The target is a carboxypeptidase-like regulatory domain-containing protein from Bacteroides: MPQPWRQDRQWQAVAGKVTDRQGNPVEFANIVLFSLPDSAFVTGAVSGADGNFRLSVQEHKGLLKVSSVGYATLYRECKAGDTLDLILEADTRLLDEVVVKAICPRRA

The starting design is a 94-residue minibinder: SEEEMEEIIEEIRELLEEVAERNPDEILDEMLDPVRFLRFALKKGDYAMMINILNALLHRLKKYEKRFPEDKEDVDELREMVEEIKEKVEEESQ

Modelled complex:
Amino acid sequence: MPQPWRQDRQWQAVAGKVTDRQGNPVEFANIVLFSLPDSAFVTGAVSGADGNFRLSVQEHKGLLKVSSVGYATLYRECKAGDTLDLILEADTRLLDEVVVKAICPRRA
Amino acid sequence: SEEEMEEIIEEIRELLEEVAERNPDEILDEMLDPVRFLRFALKKGDYAMMINILNALLHRLKKYEKRFPEDKEDVDELREMVEEIKEKVEEESQ
């Protein structure tokens, strides 16, 4: 007999907290999940005021891309059920790239 | 309705991409992914996730307007569309 509770099976969570190096929460960070190995977009979220995020996923494993203005982009492998602490580093390269693009544009 | 919100989300995406072509800026790049997340959340009916994403968009729009006041008209249009979706999310959750 079919069970109604089985629809949308295997919804699991990848959750965590995004902070800076000092442990301060990073609000509104973009968290994108890509499937592996094909690197296709799966889902995404933004971190809240406490730095927390939650993704509802059916994928067994994937790659997180975490970004926020002023921070270097973080990549982290993950799997369904993970709870992750993600620390973003300030992106001094972004400021340098803006100067370089103004003088000698190149792709980063 | 879901169809109405989907149309508004597409209009937001189109206007964001248009503005970003004129003024490539990291704030605009950081808004394009949330618009994609918003479409996904809408299809799942995850209204709590939608509200969080919409608030992030409003925050980014305020920061963008401060850096580029010459784009105020586009920012105002984007803000109105984001706020319209927020209102519809509240109506759809009933």

The site lies across the target's strands, including Phe28, Asn30, Val32, Gly44 to Val46 and Ser67, with Phe41 and Val69 in loops. The binder meets it with helices 2 and 3. All structures and outcomes here are computed rather than measured, and real binding may differ. Each mutant is made from, and compared with, the working design, the best so far.

Q: Would F37N/F40T/K44R be a gain or a loss for binding?

A: A large predicted loss. Binder Phe37, on helix 2, covers target Asn30, Val32, Phe41 and Gly44 to Val46, whereas binder Phe40 and Lys44 only graze the surface. The mutant cannot be placed reliably. Taking the ring off that largely nonpolar patch is the likeliest cause, though the mutations are not separated.

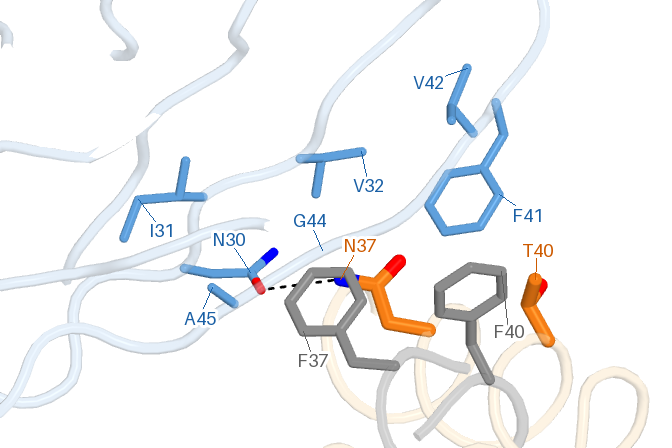
F37N/F40T beside target Val32, Phe41 and Val42, with old side chains gray, new ones orange and target residues blue. These views use one predicted model apiece and draw its polar contacts as dashes; some don't hold up in repeat predictions, and the text doesn't count them.

Q: Evaluate E26S: better binder, worse binder, or equivalent?

A: Worse, by prediction. Binder Glu26 in helix 2 rests against target Val69, and with serine the binding arrangement becomes uncertain. Serine may be too short to support this edge of the starting interface.

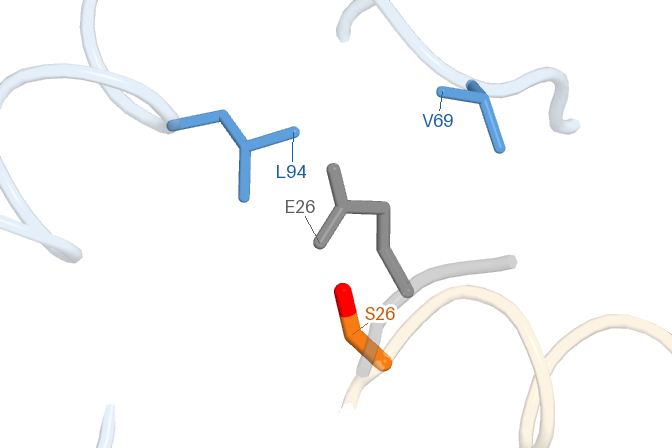
E26S, overlaid on the earlier design's pose, near target Val69 and Leu94.

Q: Is N55D likely to strengthen binding?

A: Yes, it is predicted to. On helix 3, binder Asn55 hardly reaches target Phe28, while aspartate settles against the ring. The two side chains are similar in size, and the contacts do not reveal why adding a charge helps. N55D enters the working design.

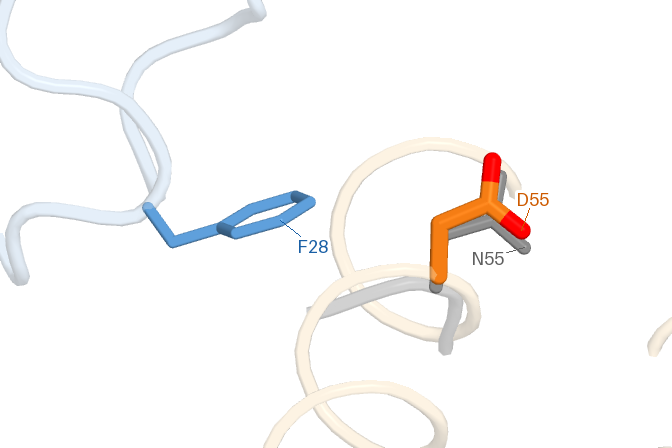
N55D beside target Phe28.

Q: Were the binder to carry F37I/N52H/R60S, how would it fare?

A: Better than the working design, in the model, and all three are kept. The binder shifts, with the smaller, still hydrophobic Ile37 covering target Val32, Gly44 and Ala45. On helix 3, His52 retains asparagine's hydrogen bond to the target's Val46 backbone, adds one to the Ser47 backbone, and lies against both residues and Phe28. Binder Ser60 gives up arginine's bond to the target's Phe28 backbone. Histidine's broader contact may drive the gain, but no mutation can be credited alone.

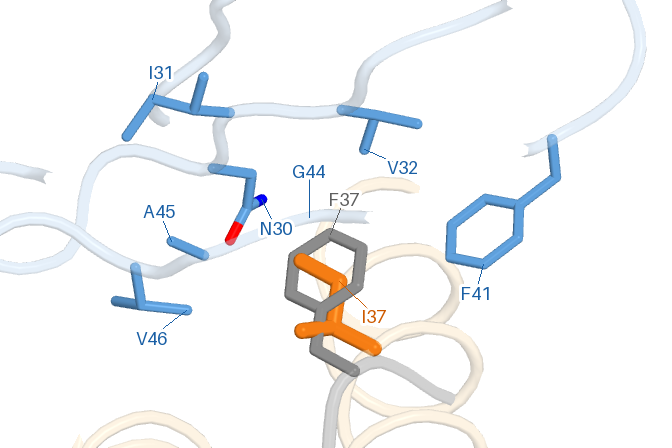
F37I over target Val32, Gly44 and Ala45.

Q: If P34T were adopted, would it be worth keeping?

A: Yes, predicted binding improves greatly, and it is carried forward. Binder Pro34 in helix 2 merely leans on target Asn30, whereas threonine hydrogen-bonds to it. Binder Ile37 also reaches Asn30, while binder Asp33 loses its packing on target Asn30 and Val32. Giving the target's amide a polar partner plausibly explains the gain.

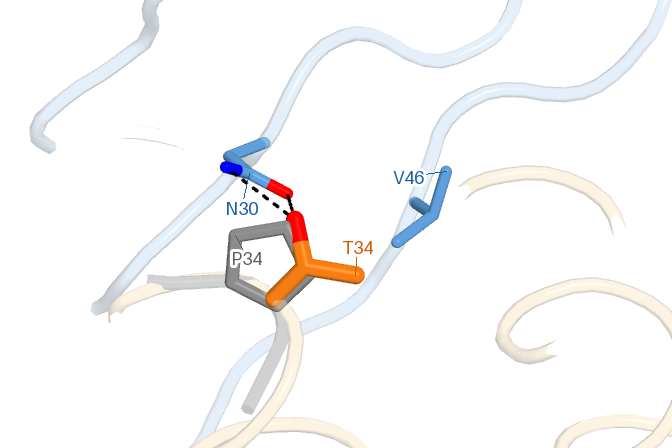
P34T beside target Asn30 and Val46.

Q: Would S60R be a gain or a loss?

A: A computed loss. Binder Ser60 has no lasting contact, and arginine restores the hydrogen bond to the target's Phe28 backbone, while binder Glu30 gains contact with target Ser68. These added contacts do not explain the decline.

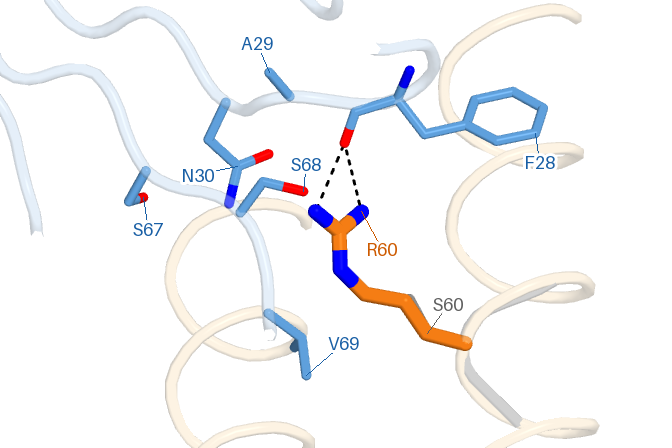
S60R near target Phe28 and Ser67, with the old binder overlaid on the new pose.

Q: Does E30M/R36K/K44Q make a better, worse or equivalent binder?

A: Equivalent, by prediction. In helix 2, Met30 loses glutamate's side-chain hydrogen bonds to target Asn30 and Ser67, but keeps the backbone bond to Asn30 and lies along Ser67 to Val69. Packing may make up the difference. Binder Lys36 meets target Phe41 as arginine did, and binder position 44 stays unengaged.

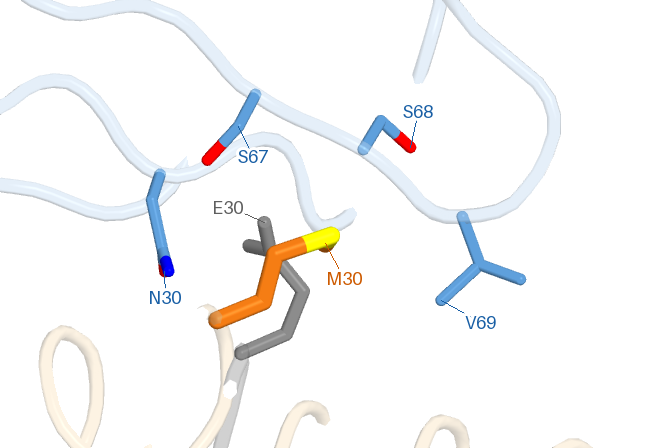
E30M beside target Asn30 and Ser67 to Val69.

Q: Is E30D likely to strengthen binding?

A: No, the expected effect is neutral. The shorter acid keeps the hydrogen bonds to target Asn30 and Ser67 and still touches Val69, so glutamate's extra length seems dispensable.

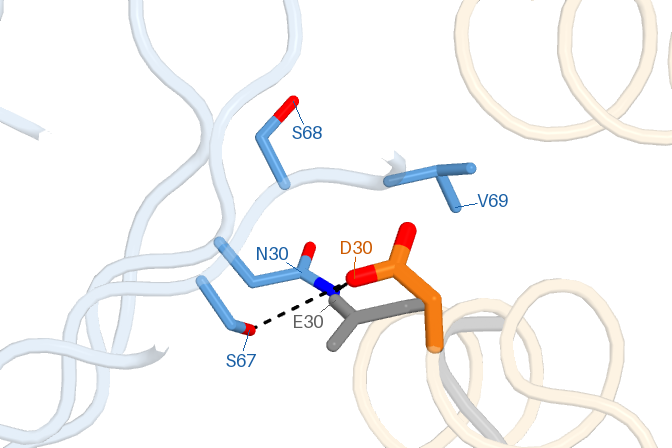
E30D beside target Asn30, Ser67 and Val69.

Q: Were the binder to carry D55N, how would it fare?

A: On par with the working design, in the model. The reversion loosens contact with target Phe28, while binder His52 gains a bond to the target's Val46 backbone. Aspartate's earlier advantage may depend on its surroundings, which have since changed. Asp55 stays.

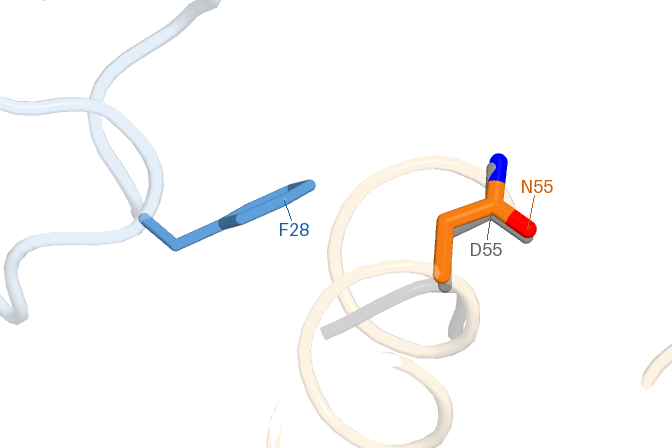
D55N beside target Phe28.

Q: If I37T/M49K/H52R were adopted, would it be worth keeping?

A: No, predicted binding falls sharply. Binder Thr37 loses target Asn30 and Val32, and binder Arg52 only skims target Phe28 and Val46, without histidine's bond to Ser47. Binder Glu30 also lets go of target Asn30 and Val69. A new bond from binder Lys49 to the target's Gly44 backbone apparently cannot offset losses on both helices.

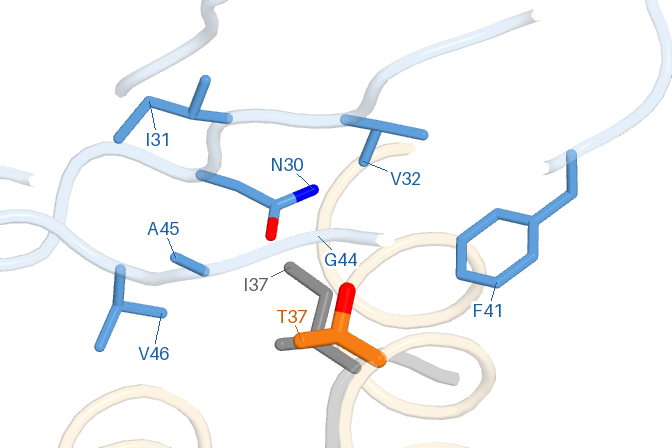
I37T over target Val32, Gly44 and Ala45.

Q: Would E30H/I37N/H59V be a gain or a loss?

A: A large predicted loss. Binder His30 still bonds to target Asn30, though not Ser67, and binder Val59 keeps histidine's contact with target Phe28. Binder Asn37 bonds to the target's Ala45 backbone but leaves Asn30 and Val32. A polar residue at 37 is again the main suspect, as an amide is costly to bury.

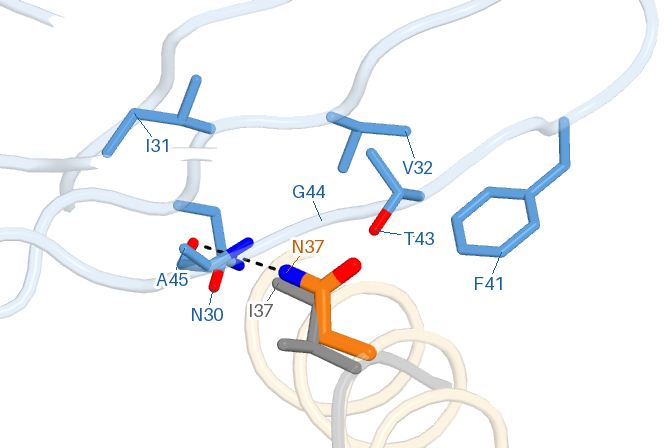
I37N over target Val32, Gly44 and Ala45.

Q: Evaluate T34L: better, worse, or equivalent?

A: Far worse, as modelled. Leucine touches target Asn30, but its side chain cannot hydrogen-bond. Binder Ile37 loses target Asn30 too, and binder Ile53 loses target Val46. Together with proline's showing, this suggests that position 34 needs a polar group, and leucine's bulk may also displace its neighbours.

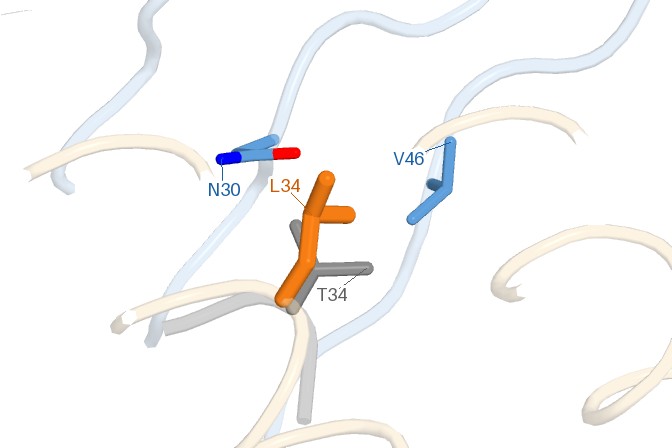
T34L beside target Asn30 and Val46.

Q: Is F40Y likely to strengthen binding?

A: No, it is predicted to be neutral. Either ring on helix 2 lies against target Phe41 and Thr43, and tyrosine adds a hydrogen bond to Thr43. That bond may simply replace one made with water.

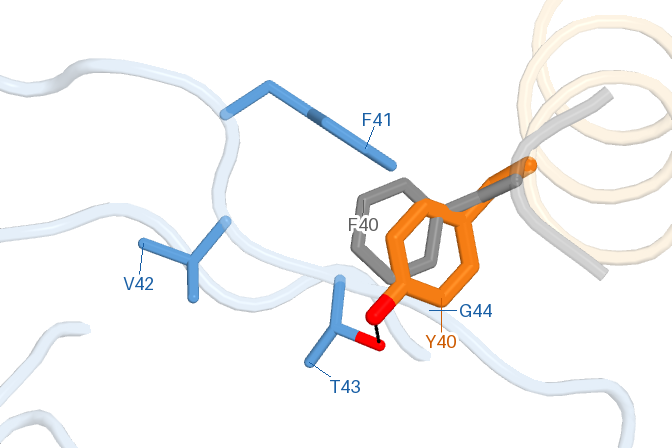
F40Y beside target Phe41 and Thr43.

Q: Were the binder to carry K63E, how would it fare?

A: About the same, by prediction. Binder Lys63 on helix 3 only brushes target Val69, and glutamate makes no persistent contact, although binder His52 gains a bond to the target's Val46 backbone. Charge appears to matter little at this fringe.

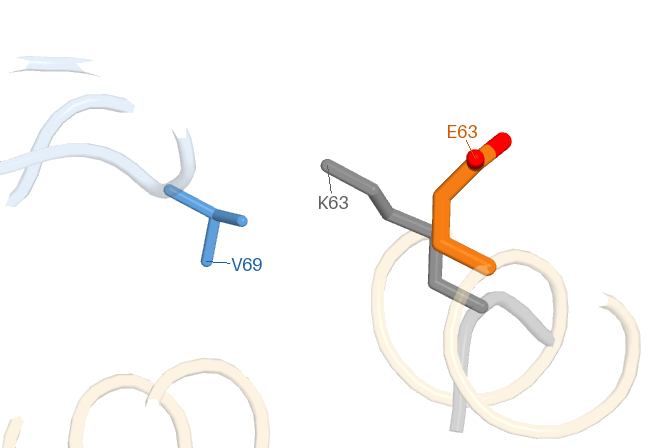
K63E near target Val69.

Q: If I37M/D55E/A56D were adopted, would it be worth keeping?

A: No, computed binding drops steeply. Binder Ile37 covers the patch around target Val32, and binder Asp55 and Ala56 sit against target Phe28, but the mutant finds no dependable placement. Aspartate at 56 may force a charge against the ring, or flexible methionine may fit poorly. Their shares cannot be separated.

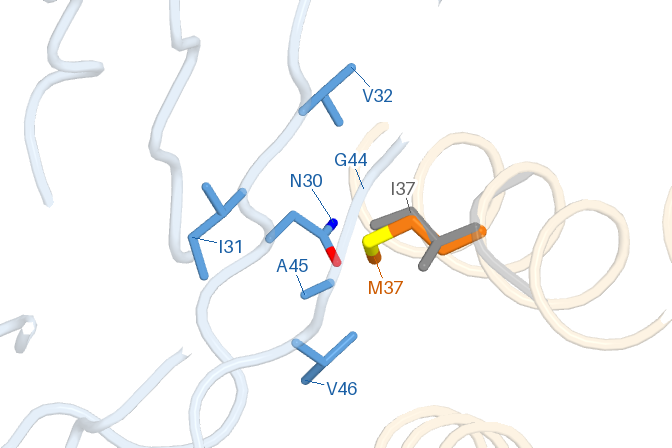
I37M, overlaid on the earlier design's pose, near target Val32, Gly44 and Ala45.

Q: Would I27F/E30T/M49N be a gain or a loss?

A: Neither, in the model. Binder Phe27 touches target Val69 as isoleucine did. Binder Thr30 keeps the backbone bond to target Asn30 and trades side-chain bonds for packing along Ser67 to Val69, much like methionine. Binder position 49 gives up only a faint contact with target Gly44.

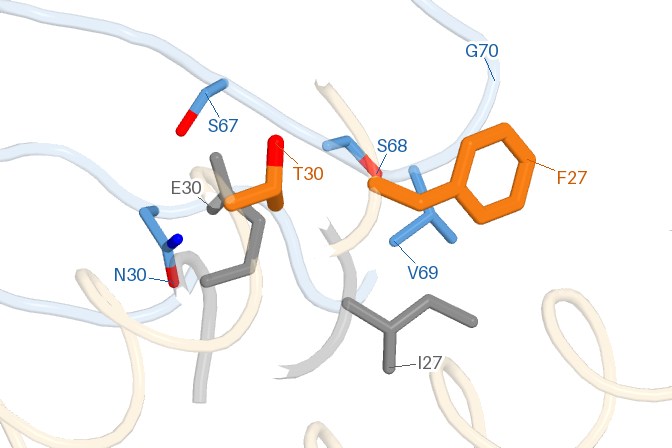
I27F/E30T beside target Asn30 and Ser67 to Val69.

Q: Evaluate E30Q/F40V/S60R: better, worse, or equivalent?

A: A better binder by prediction, and the new working design. Binder Gln30 keeps its backbone bond to target Asn30 and moves its other hydrogen bonds to the backbone of Ser68 and Val69. Unlike glutamate, its side chain can donate as well as accept. Binder Arg60 bonds to the backbone of target Phe28 and Ser67, while binder Val40 keeps target Phe41 but releases Thr43. Binder Asp33 and Ala56 regain target Val32 and Val46, respectively. Since S60R alone is unfavorable, any benefit from arginine probably depends on its companions.

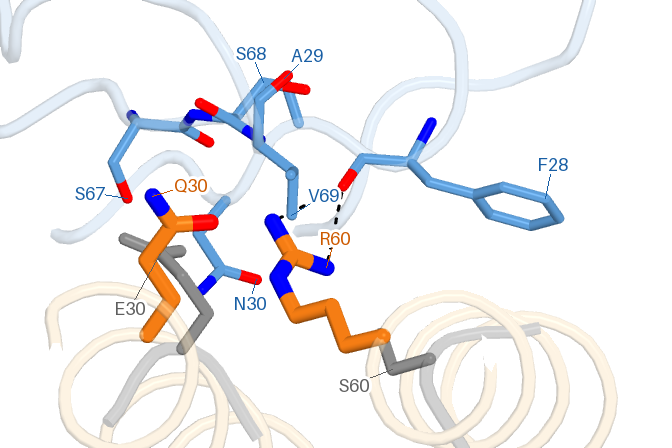
E30Q/S60R beside target Phe28, Asn30 and Ser67 to Val69.

Q: Is T34N likely to strengthen binding?

A: No, little change is expected. Asparagine preserves the hydrogen bond to target Asn30, supporting the case for a small polar residue here. Nearby changes may cancel: binder Arg60 gains target Asn30 and Val69, binder Gln30 loses its bond to target Ser68, and binder Ile37 loses target Asn30 and Val32.

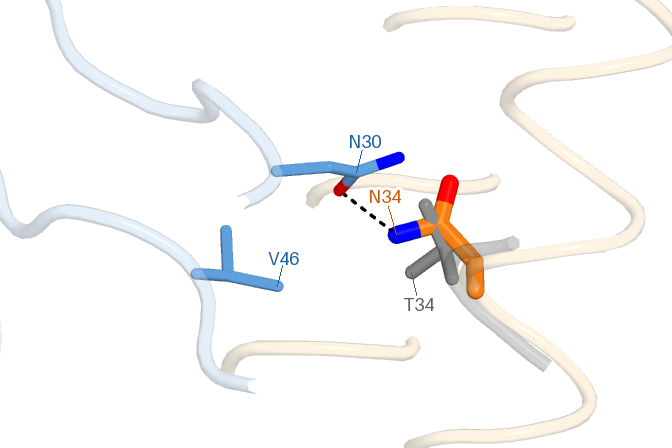
T34N beside target Asn30 and Val46.

Q: Were the binder to carry E26N/V40L/H59V, how would it fare?

A: Level with the working design, as computed. Binder Glu26 now forms a salt bridge with target Arg93 but also lies near the negative Asp91, so asparagine removes an attraction and a repulsion together. Binder Leu40 adds contact with target Thr43, and binder Val59 stays against target Phe28.

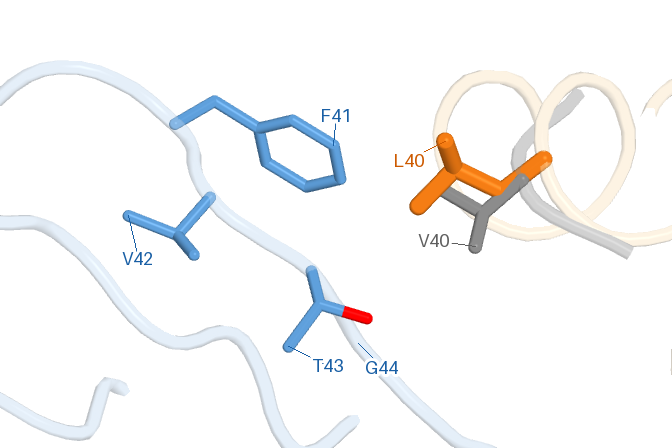
V40L beside target Phe41 and Thr43.

The best design overall carries E30Q/P34T/F37I/F40V/N52H/N55D. Its interface is modelled with confidence, and it is predicted to bind far better than the start.

Its sequence is: SEEEMEEIIEEIRELLEEVAERNPDEILDQMLDTVRILRVALKKGDYAMMIHILDALLHRLKKYEKRFPEDKEDVDELREMVEEIKEKVEEESQ

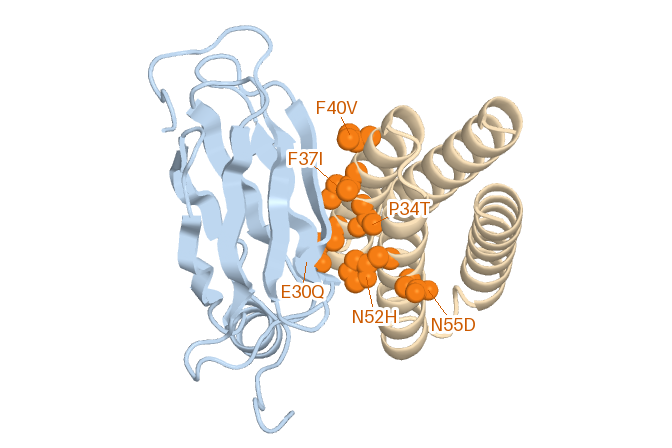
The final complex, with the target pale blue, the binder pale orange and side chains that differ from the start as orange spheres.

What, then, does this target want? On binder helix 2, the predictions most clearly favor a small hydrogen-bonding residue at 34, threonine or asparagine, facing target Asn30. Beside it they favor a hydrophobic residue such as isoleucine at 37, over target Val32, Gly44 and Ala45. Binder position 30 bonds to target Asn30 through its backbone and accepts varied side chains, with the best design pairing glutamine there with Arg60. On helix 3, the favored arrangement gathers His52, Asp55 and a small Ala56 around target Phe28, with His52 and Ala56 also meeting target Val46. Binder positions 27, 36, 40, 59 and 63 appear more forgiving.

The predictions argue against proline or leucine at binder position 34 and, in the starting pose, serine at 26. Polar residues or methionine at 37, arginine at 52 and aspartate at 56 are also suspect, though each appears only alongside other mutations. An extra hydrogen bond is not enough by itself: the one most clearly tied to better predicted binding joins binder position 34 to target Asn30.